# Nanobody substitutions against a TF-B3 domain-containing protein

Target, a TF-B3 domain-containing protein from Erythranthe guttata: MQRAAELLARLEQEYNLPSFVKCMLPSNVSQGFWLHLPKKFCTVNLPNEDTPVVLVDELGREHTTSYLLGRNGLSAGWRAFSMKHKLLKGDLLIFLLTEPCKFKVIHFF

Starting nanobody: QVQLVESGGGLVQPGGSLRLSCVDSRSSVSRSQSNWYRQAPGKERELVAALNPKGRTRYADSVKGRFTISRDNAKNTVYLQMRDLKPEDTAVYYCNLGSPPLLRPLPWGQGTQVTVSS

This is the structural model for those sequences.
């Protein structure tokens, strides 16, 4: 967490983009594959409706997911992203909103 | 700009060993997560090994037990020691030294070619 917070602060200073960090829980990566997003972030930065959200990984690959407004989270497509990147409990992800409904995702362990 | 250089590749017979090096004059290996990737012809670039600042490592299943990532803080260099090389290990190898991403794909060096052939 501290390492991710330091990187996040540098990225915000350098790019001034909306961002947040998530620590992977079993429910995100092995037991249900649901990713809850920070509510305040979603209210400010995402549409007030269910909408596709694209995740761009560190290799530039795009992964389409479904943002569900009623649950403030990513549902469809998140399992595929998690499995493709072999995410584990405790891994850290930084989400950087680079375009409307498009996040650059940075993975740390 | 970014001056990241991979070296140490070459042609080697199956079962052989190579040690790759990566230097980035703008990055501190002691404070960054260091990664090695590889890309074989016609395939996606894949993560091979990672080393975090606390010294923990992670490896792709295909190289676990044969490859070792390490660093030398005094030389600000990251290494990938490859042993028991197989033809499947043939690829261009790239490193990434913990730089936060720009809004575009990670800045890559030229890479270093490893060819395993009898």
């Amino acid at each position: 967490m501290q390492r991710a917070a330091e990187l996040l602060a540098r990225l915000e200073q350098e790019y001034n983009l909306p961002s947040f960090v998530k620590c992977m829980l079993p429910s995100n990566v092995s037991q249900g594959f649901w990713l809850h997003l920070p509510k305040k972030f979603c209210t400010v930065n995402l549409p007030n409706e269910d909408t596709p959200v694209v995740l761009v990984d560190e290799l530039g690959r795009e992964h389409t997911t479904s943002y569900l407004l009623g649950r403030n989270g990513l549902s469809a497509g998140w399992r595929a992203f998690s499995m493709k990147h072999k995410l584990l409990k405790g891994d850290l992800l930084i989400f950087l909103l680079t375009e409307p409904c498009k996040f650059k995702v940075i993975h740390f362990f | 700009q970014v001056q990241l250089v991979e070296s140490g590749g070459g042609l080697v017979q199956p079962g052989g060993s190579l040690r790759l090096s990566c230097v980035d004059s703008r990055s501190s290996v002691s404070r960054s997560q260091s990664n090695w990737y590889r890309q074989a012809p016609g395939k996606e670039r894949e993560l091979v090994a990672a080393l975090n600042p606390k010294g923990r490592t992670r490896y792709a299943d295909s190289v676990k037990g044969r490859f070792t990532i390490s660093r030398d803080n005094a030389k600000n260099t990251v290494y990938l020691q490859m042993r028991d090389l197989k033809p499947e290990d043939t690829a261009v190898y790239y490193c990434n030294l913990g730089s936060p991403p720009l809004l575009r794909p990670l800045p890559w060096g030229q890479g270093t070619q490893v060819t395993v052939s009898s």

At the starting site, the target's last residue, Phe109, lay against binder Gln33, Ala50, Asn52 and Arg58. The nanobody's framework packed on target Leu59 and formed salt bridges with target Arg61 and Lys84, while CDR3 reached target Tyr15, Leu17 and Glu58.

All structures and binding outcomes here were computed, not measured. Numbering is sequential along each chain and follows no antibody scheme. Substitutions are always in the binder, and each candidate was built on the running best and compared with it.

## Thr57Met + Leu102Asp + Leu103Gln

Thr57 in CDR2 grazed target Phe109. In CDR3, both leucines packed on target Tyr15, and Leu103 also on target Leu17. Predicted affinity held about level, and the starting design remained the running best.

In a shifted pose, Met57 had no steady contact, Asp102 brushed target Arg10 and Gln103 brushed target Glu58. Polar replacements were tolerated, so the leucines' original packing may have contributed little.

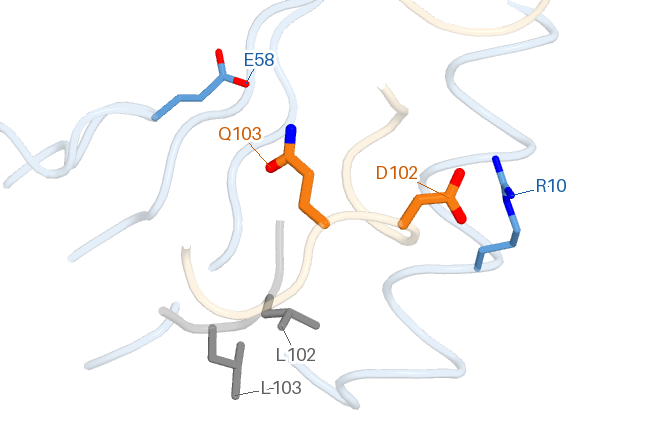
Leu102Asp + Leu103Gln near target Arg10 and Glu58, with the old binder overlaid on the new pose, old side chains in gray, new ones in orange and target residues in blue. Only one of the repeated predictions is pictured each time, with dashes for its possible hydrogen bonds; the text counts only contacts that most of the models share.

## Asn52Met

Asn52, a small polar residue in CDR2, packed on target Phe109. With methionine there, predicted affinity fell sharply.

The candidate had no reliable pose and was dropped. A longer side chain lacking the amide probably fitted poorly beside the target's ring.

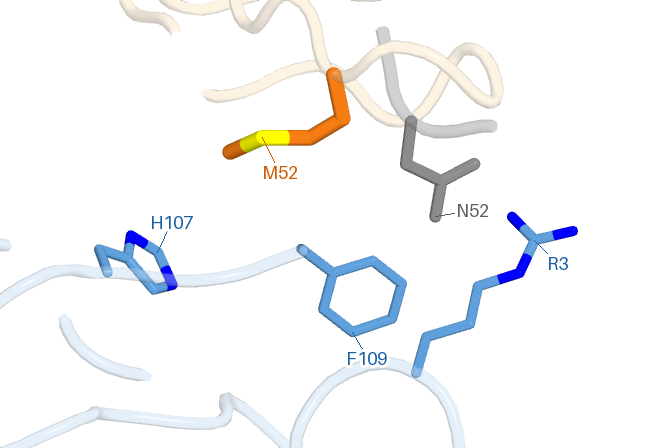
Asn52Met with target Arg3, His107 and Phe109.

## Asn52Tyr

This substitution put an aromatic ring where Asn52 met target Phe109. A steep fall in predicted affinity followed, and the candidate was set aside.

No convincing complex emerged. Aromatic rings can stack, but this position may have lacked the room.

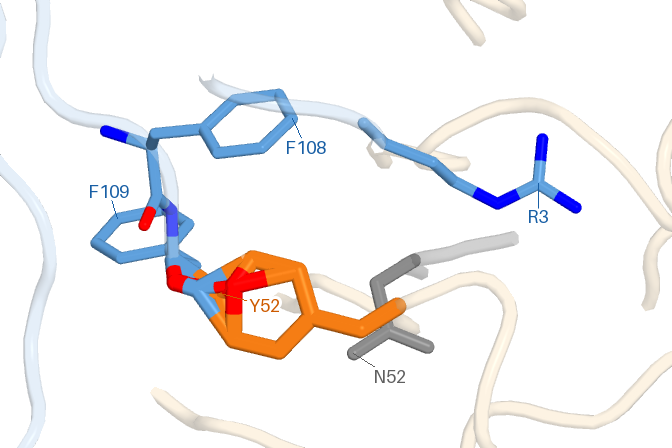
Asn52Tyr with target Arg3, Phe108 and Phe109.

## Leu51Phe + Asn52Phe + Pro105Gln

Leu51 in CDR2 skimmed target Phe109 and Asn52 packed on it, while Pro105 in CDR3 had no steady partner. Predicted affinity fell far below that of the starting design, which stayed in place.

The pose was uncertain. Bulk at position 52 could explain this, although the other substitutions were not tested separately.

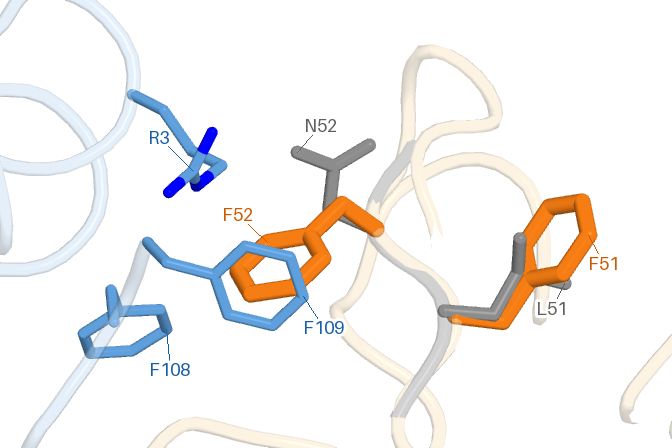
Leu51Phe + Asn52Phe overlaid on the earlier pose, with target Arg3, Phe108 and Phe109.

## Arg104Pro

Binder Arg104, in CDR3, made only slight contact with target Lys104. Predicted affinity rose, making this candidate the running best.

Pro104 had no steady target contact, so new packing at this position did not explain the gain. Proline may have helped by removing a positive charge near the lysine, or by stiffening the loop.

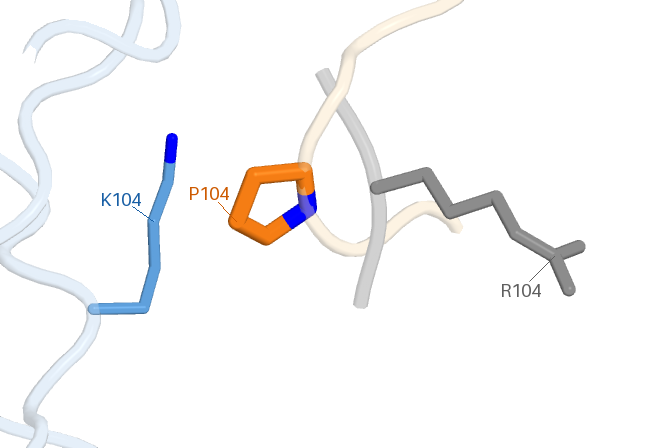
Arg104Pro beside target Lys104.

## Pro53Thr + Pro101Ser + Leu103Val

Pro53 in CDR2 packed on target Arg3. In CDR3, the Pro101 backbone hydrogen-bonded to target Tyr15, and Leu103 lightly touched target Tyr15, Leu17 and Leu96. There was little change in predicted affinity, and nothing was carried forward.

Thr53 had no steady contact, and Ser101 and Val103 only grazed target Tyr15. The lost contacts were apparently dispensable, or offset in ways the contacts did not show.

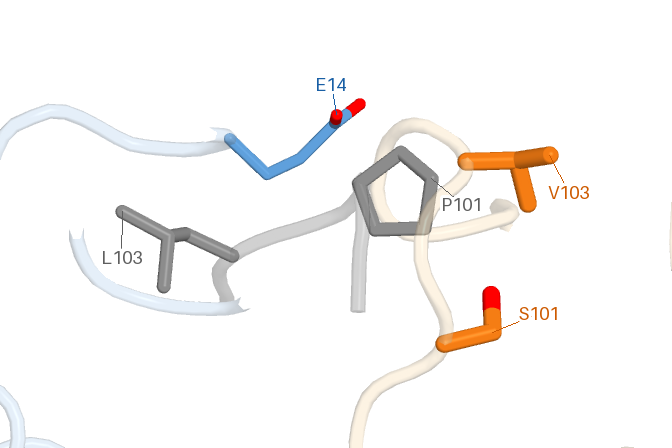
Pro101Ser + Leu103Val near target Glu14, with the old binder overlaid on the new pose.

## Arg56Asn + Pro101Ser + Leu103Val

The same CDR3 substitutions, at the residues facing target Tyr15, were combined with one at Arg56 in CDR2, which brushed target Phe109. Predicted affinity rose, and all three entered the running best.

Asn56 still only brushed the ring. The Ser101 backbone now hydrogen-bonded to target Arg10, and Val103 packed on target Leu11 and Tyr15, suggesting a better seat against the helical part of the site. The difference from the previous candidate could reflect keeping Pro53, replacing Arg56, or both.

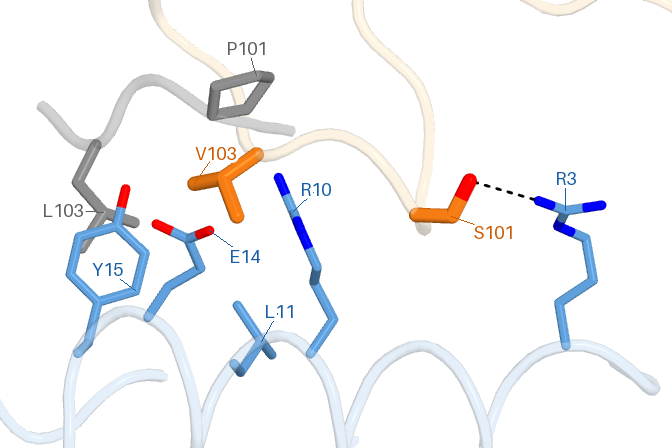
Pro101Ser + Leu103Val with target Arg3, Arg10, Leu11, Glu14 and Tyr15, the old binder overlaid on the new pose.

## Asn52Trp + Gly98Met + Pro100Leu

By now Asn52 both packed on target Phe109 and hydrogen-bonded to its backbone. In CDR3, Gly98 grazed target Phe108, and Pro100 packed on target Leu7 and Phe108. Predicted affinity fell heavily, so the candidate was discarded.

It could not be placed with confidence. All three side chains had grown, and crowding around the target's terminal phenylalanines was a plausible cause.

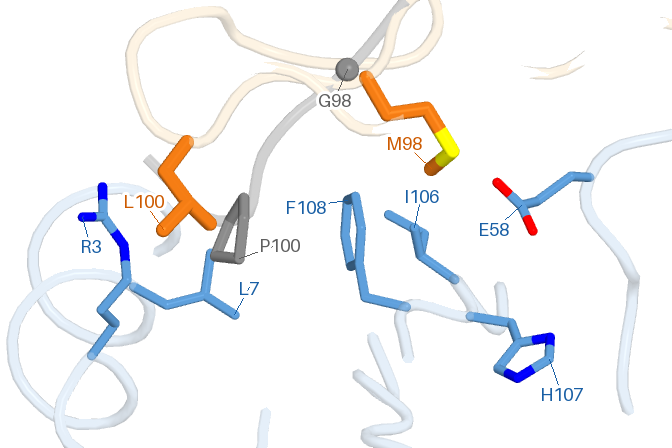
Gly98Met + Pro100Leu overlaid on the earlier pose, with target Leu7, Glu58, Ile106 and Phe108.

## Asn56Gly + Ser101Arg + Leu106Ile

Asn56 skimmed target Phe109, the Ser101 backbone bonded to target Arg10, and Leu106 in CDR3 had no steady partner. Predicted affinity was essentially unchanged, as was the running best.

Gly56 kept the light contact, Arg101 brushed target Arg10 and Glu14 without the hydrogen bond, and binder Ile106 found no lasting partner. These positions seemed fairly tolerant.

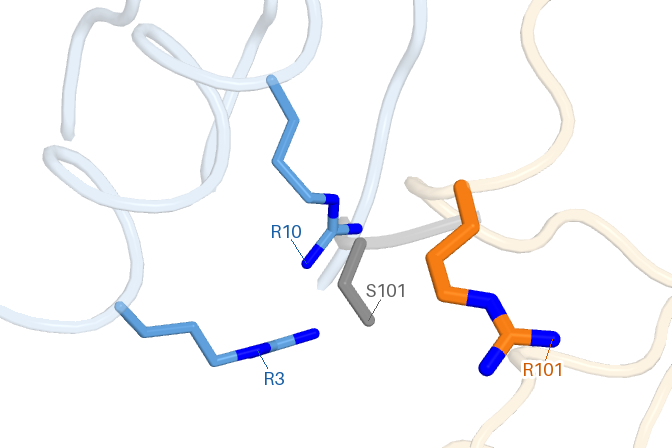
Ser101Arg with target Arg3 and Arg10.

## Arg58Phe + Leu102Pro + Pro104Asp

Binder Arg58, in CDR2, packed on target Leu88 and Phe109 and formed a salt bridge with target Asp91. Leu102 grazed target Arg10, and Pro104 had no steady contact. The fall in predicted affinity was large, and the candidate went no further.

Its pose was unreliable. Phenylalanine cannot form the salt bridge, but moving a proline within CDR3 may also have disturbed the loop.

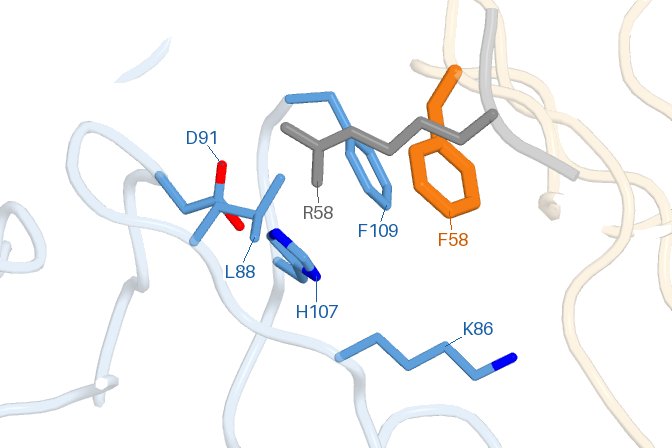
Arg58Phe with target Lys86, Leu88, Asp91, His107 and Phe109.

## Asn52Asp + Pro100Met + Leu102Gln

Asn52 held the backbone and ring of target Phe109, Pro100 lay on target Leu7 and Phe108, and Leu102 brushed target Arg10. Predicted affinity fell steeply, and none of these was kept.

No dependable pose was found. Aspartate matches asparagine in size but cannot donate the same hydrogen bond, and its charge may be unwelcome near the target's C-terminus. Losing Pro100 could also have contributed.

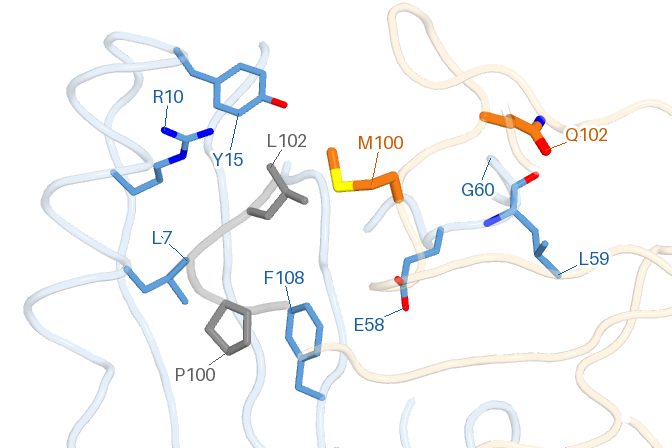
Pro100Met + Leu102Gln overlaid on the earlier pose, with target Leu7, Arg10, Tyr15 and Phe108.

## Asn52Ala + Gly98Phe + Leu102Val

Asn52 was bonded to target Phe109, while Gly98 and Leu102 lightly touched target Phe108 and Arg10, respectively. Predicted affinity fell, leaving the running best in place.

Ala52 still packed on target Phe109 but lost the hydrogen bond. Phe98 packed on target Glu58, Ile106 and Phe108, and Val102 grazed target Tyr15. Binder Gln33 gained a hydrogen bond to the target His107 backbone, while Pro100 lost its packing on target Phe108. The new contacts apparently did not repay the losses.

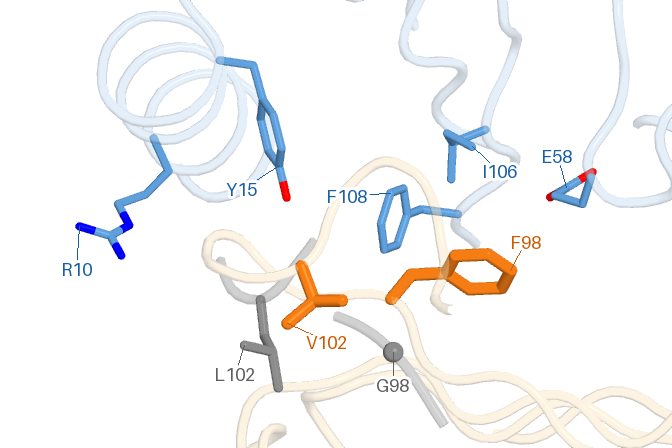
Gly98Phe + Leu102Val with target Arg10, Tyr15, Glu58, Ile106 and Phe108.

## Pro105Asn

Pro105 in CDR3 packed on target Lys104. Replacing it left predicted affinity about the same, and the substitution was not adopted.

The pose shifted, and Asn105 only brushed the lysine. Binder Pro53 gained packing on target Arg3, Pro100 on target Leu11, and the Pro104 backbone bonded to target Lys104. However, binder Asp61 lost its salt bridge with target Lys86, so gains and losses may have cancelled.

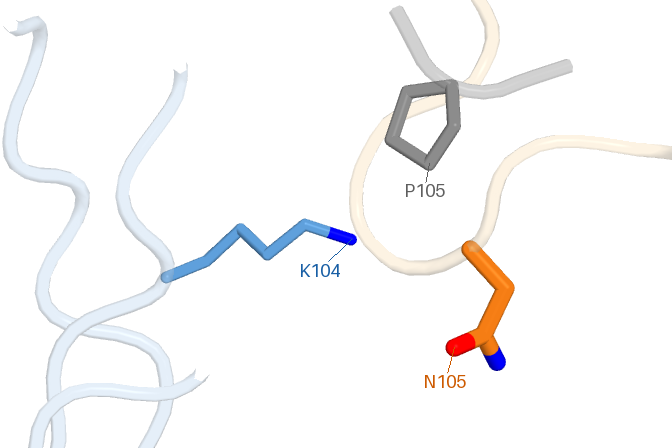
Pro105Asn beside target Lys104, with the old binder overlaid on the new pose.

## Asn56Ile + Arg58Leu + Ser99Phe

Asn56 grazed target Phe109 and Ser99 in CDR3 grazed target Phe108, while binder Arg58 joined target Leu88, Asp91 and Phe109. This candidate's predicted affinity fell markedly, and it was dropped.

It had no trustworthy pose. Leucine could not pair with target Asp91, a likely cost, though added bulk at the other positions might also have mattered.

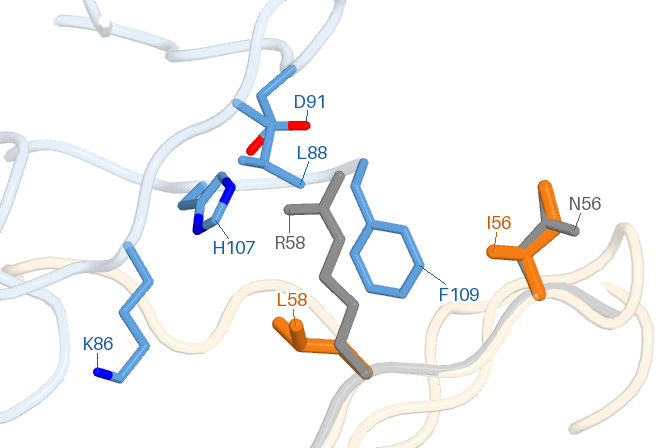
Asn56Ile + Arg58Leu overlaid on the earlier pose, with target Leu88, Asp91 and Phe109.

## Ala50Phe + Arg58Lys + Leu102Gln

Ala50 and Arg58 in CDR2 both packed on target Phe109, the arginine also reaching target Leu88 and Asp91. Leu102 skimmed target Arg10. Predicted affinity fell a long way, and the running best stood.

The complex was poorly defined. Lysine keeps the charge but lacks arginine's flat guanidinium group, and Phe50 may have filled the space the target's ring needed. Neither explanation was tested alone.

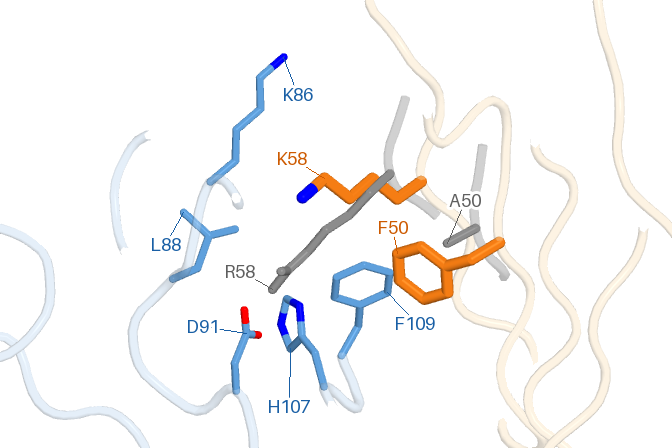
Ala50Phe + Arg58Lys with target Lys86, Leu88, Asp91, His107 and Phe109.

## Gly98Ala + Pro105Asn + Leu106Ile

Within CDR3, Gly98 grazed target Phe108, Pro105 packed on target Lys104, and Leu106 had no steady contact. Predicted affinity rose, and this candidate became the running best.

Ala98 packed on target Phe108, Asn105 hydrogen-bonded to target Tyr15, and binder Ile106 brushed target Ile106. The Pro100 and Val103 backbones gained hydrogen bonds to target Arg10, and Val103 packed on target Leu96. Alanine's methyl group may have helped settle the loop, but it was never tested alone. Pro105Asn had made little difference by itself, so the credit goes to the combination.

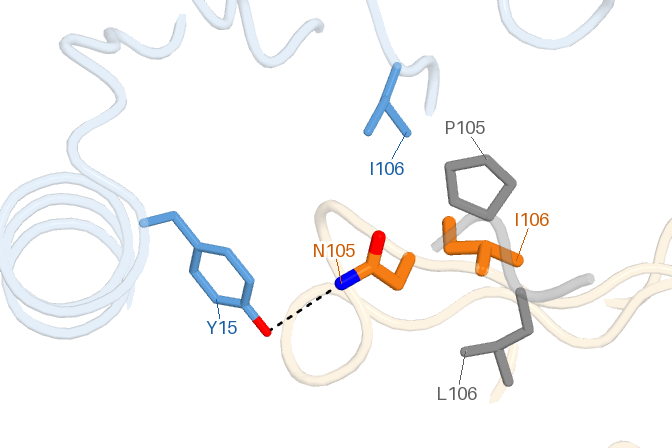
Pro105Asn + Leu106Ile with target Tyr15 and Ile106, the old binder overlaid on the new pose.

## The best design and what the target wants

The best design overall: QVQLVESGGGLVQPGGSLRLSCVDSRSSVSRSQSNWYRQAPGKERELVAALNPKGNTRYADSVKGRFTISRDNAKNTVYLQMRDLKPEDTAVYYCNLASPSLVPNIPWGQGTQVTVSS

It carried Arg56Asn + Gly98Ala + Pro101Ser + Leu103Val + Arg104Pro + Pro105Asn + Leu106Ile. Its predicted affinity was far above the start's, with moderate confidence in the modelled interface.

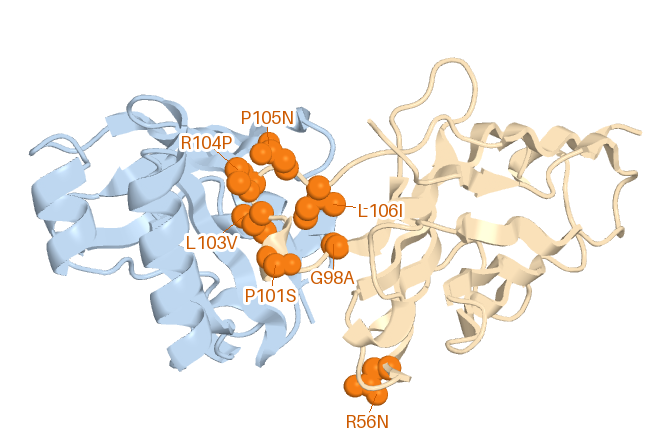
The final complex, with the target in pale blue, the binder in pale orange and side chains that differ from the start as orange spheres.

The predictions favored keeping binder Gln33, Ala50, Asn52 and Arg58 around target Phe109. Position 52 appeared to need a small, neutral hydrogen-bonding side chain, and position 58 an arginine that both packs and pairs with target Asp91. The framework contacts were never varied: binder Tyr37, Arg45 and Trp108 covered target Leu59, Glu44 paired with target Arg61 and Lys84, and Asp61 with target Lys86.

In CDR3, the predictions favored compact residues. Ala98, Pro100 and Val103 packed on target Phe108, with Val103 also reaching target Leu11, Leu96 and Ile106. Pro104, the only substitution to raise predicted affinity alone, ended up against target Tyr15 and Leu17. The loop's backbone bonded to target Arg10, and polar Asn105 to target Tyr15.

The predictions argued most directly against large side chains at binder position 52. They also disfavored replacing Arg58 or Pro100 and adding bulk at positions 50, 98 or 99, though that evidence came only from combined substitutions.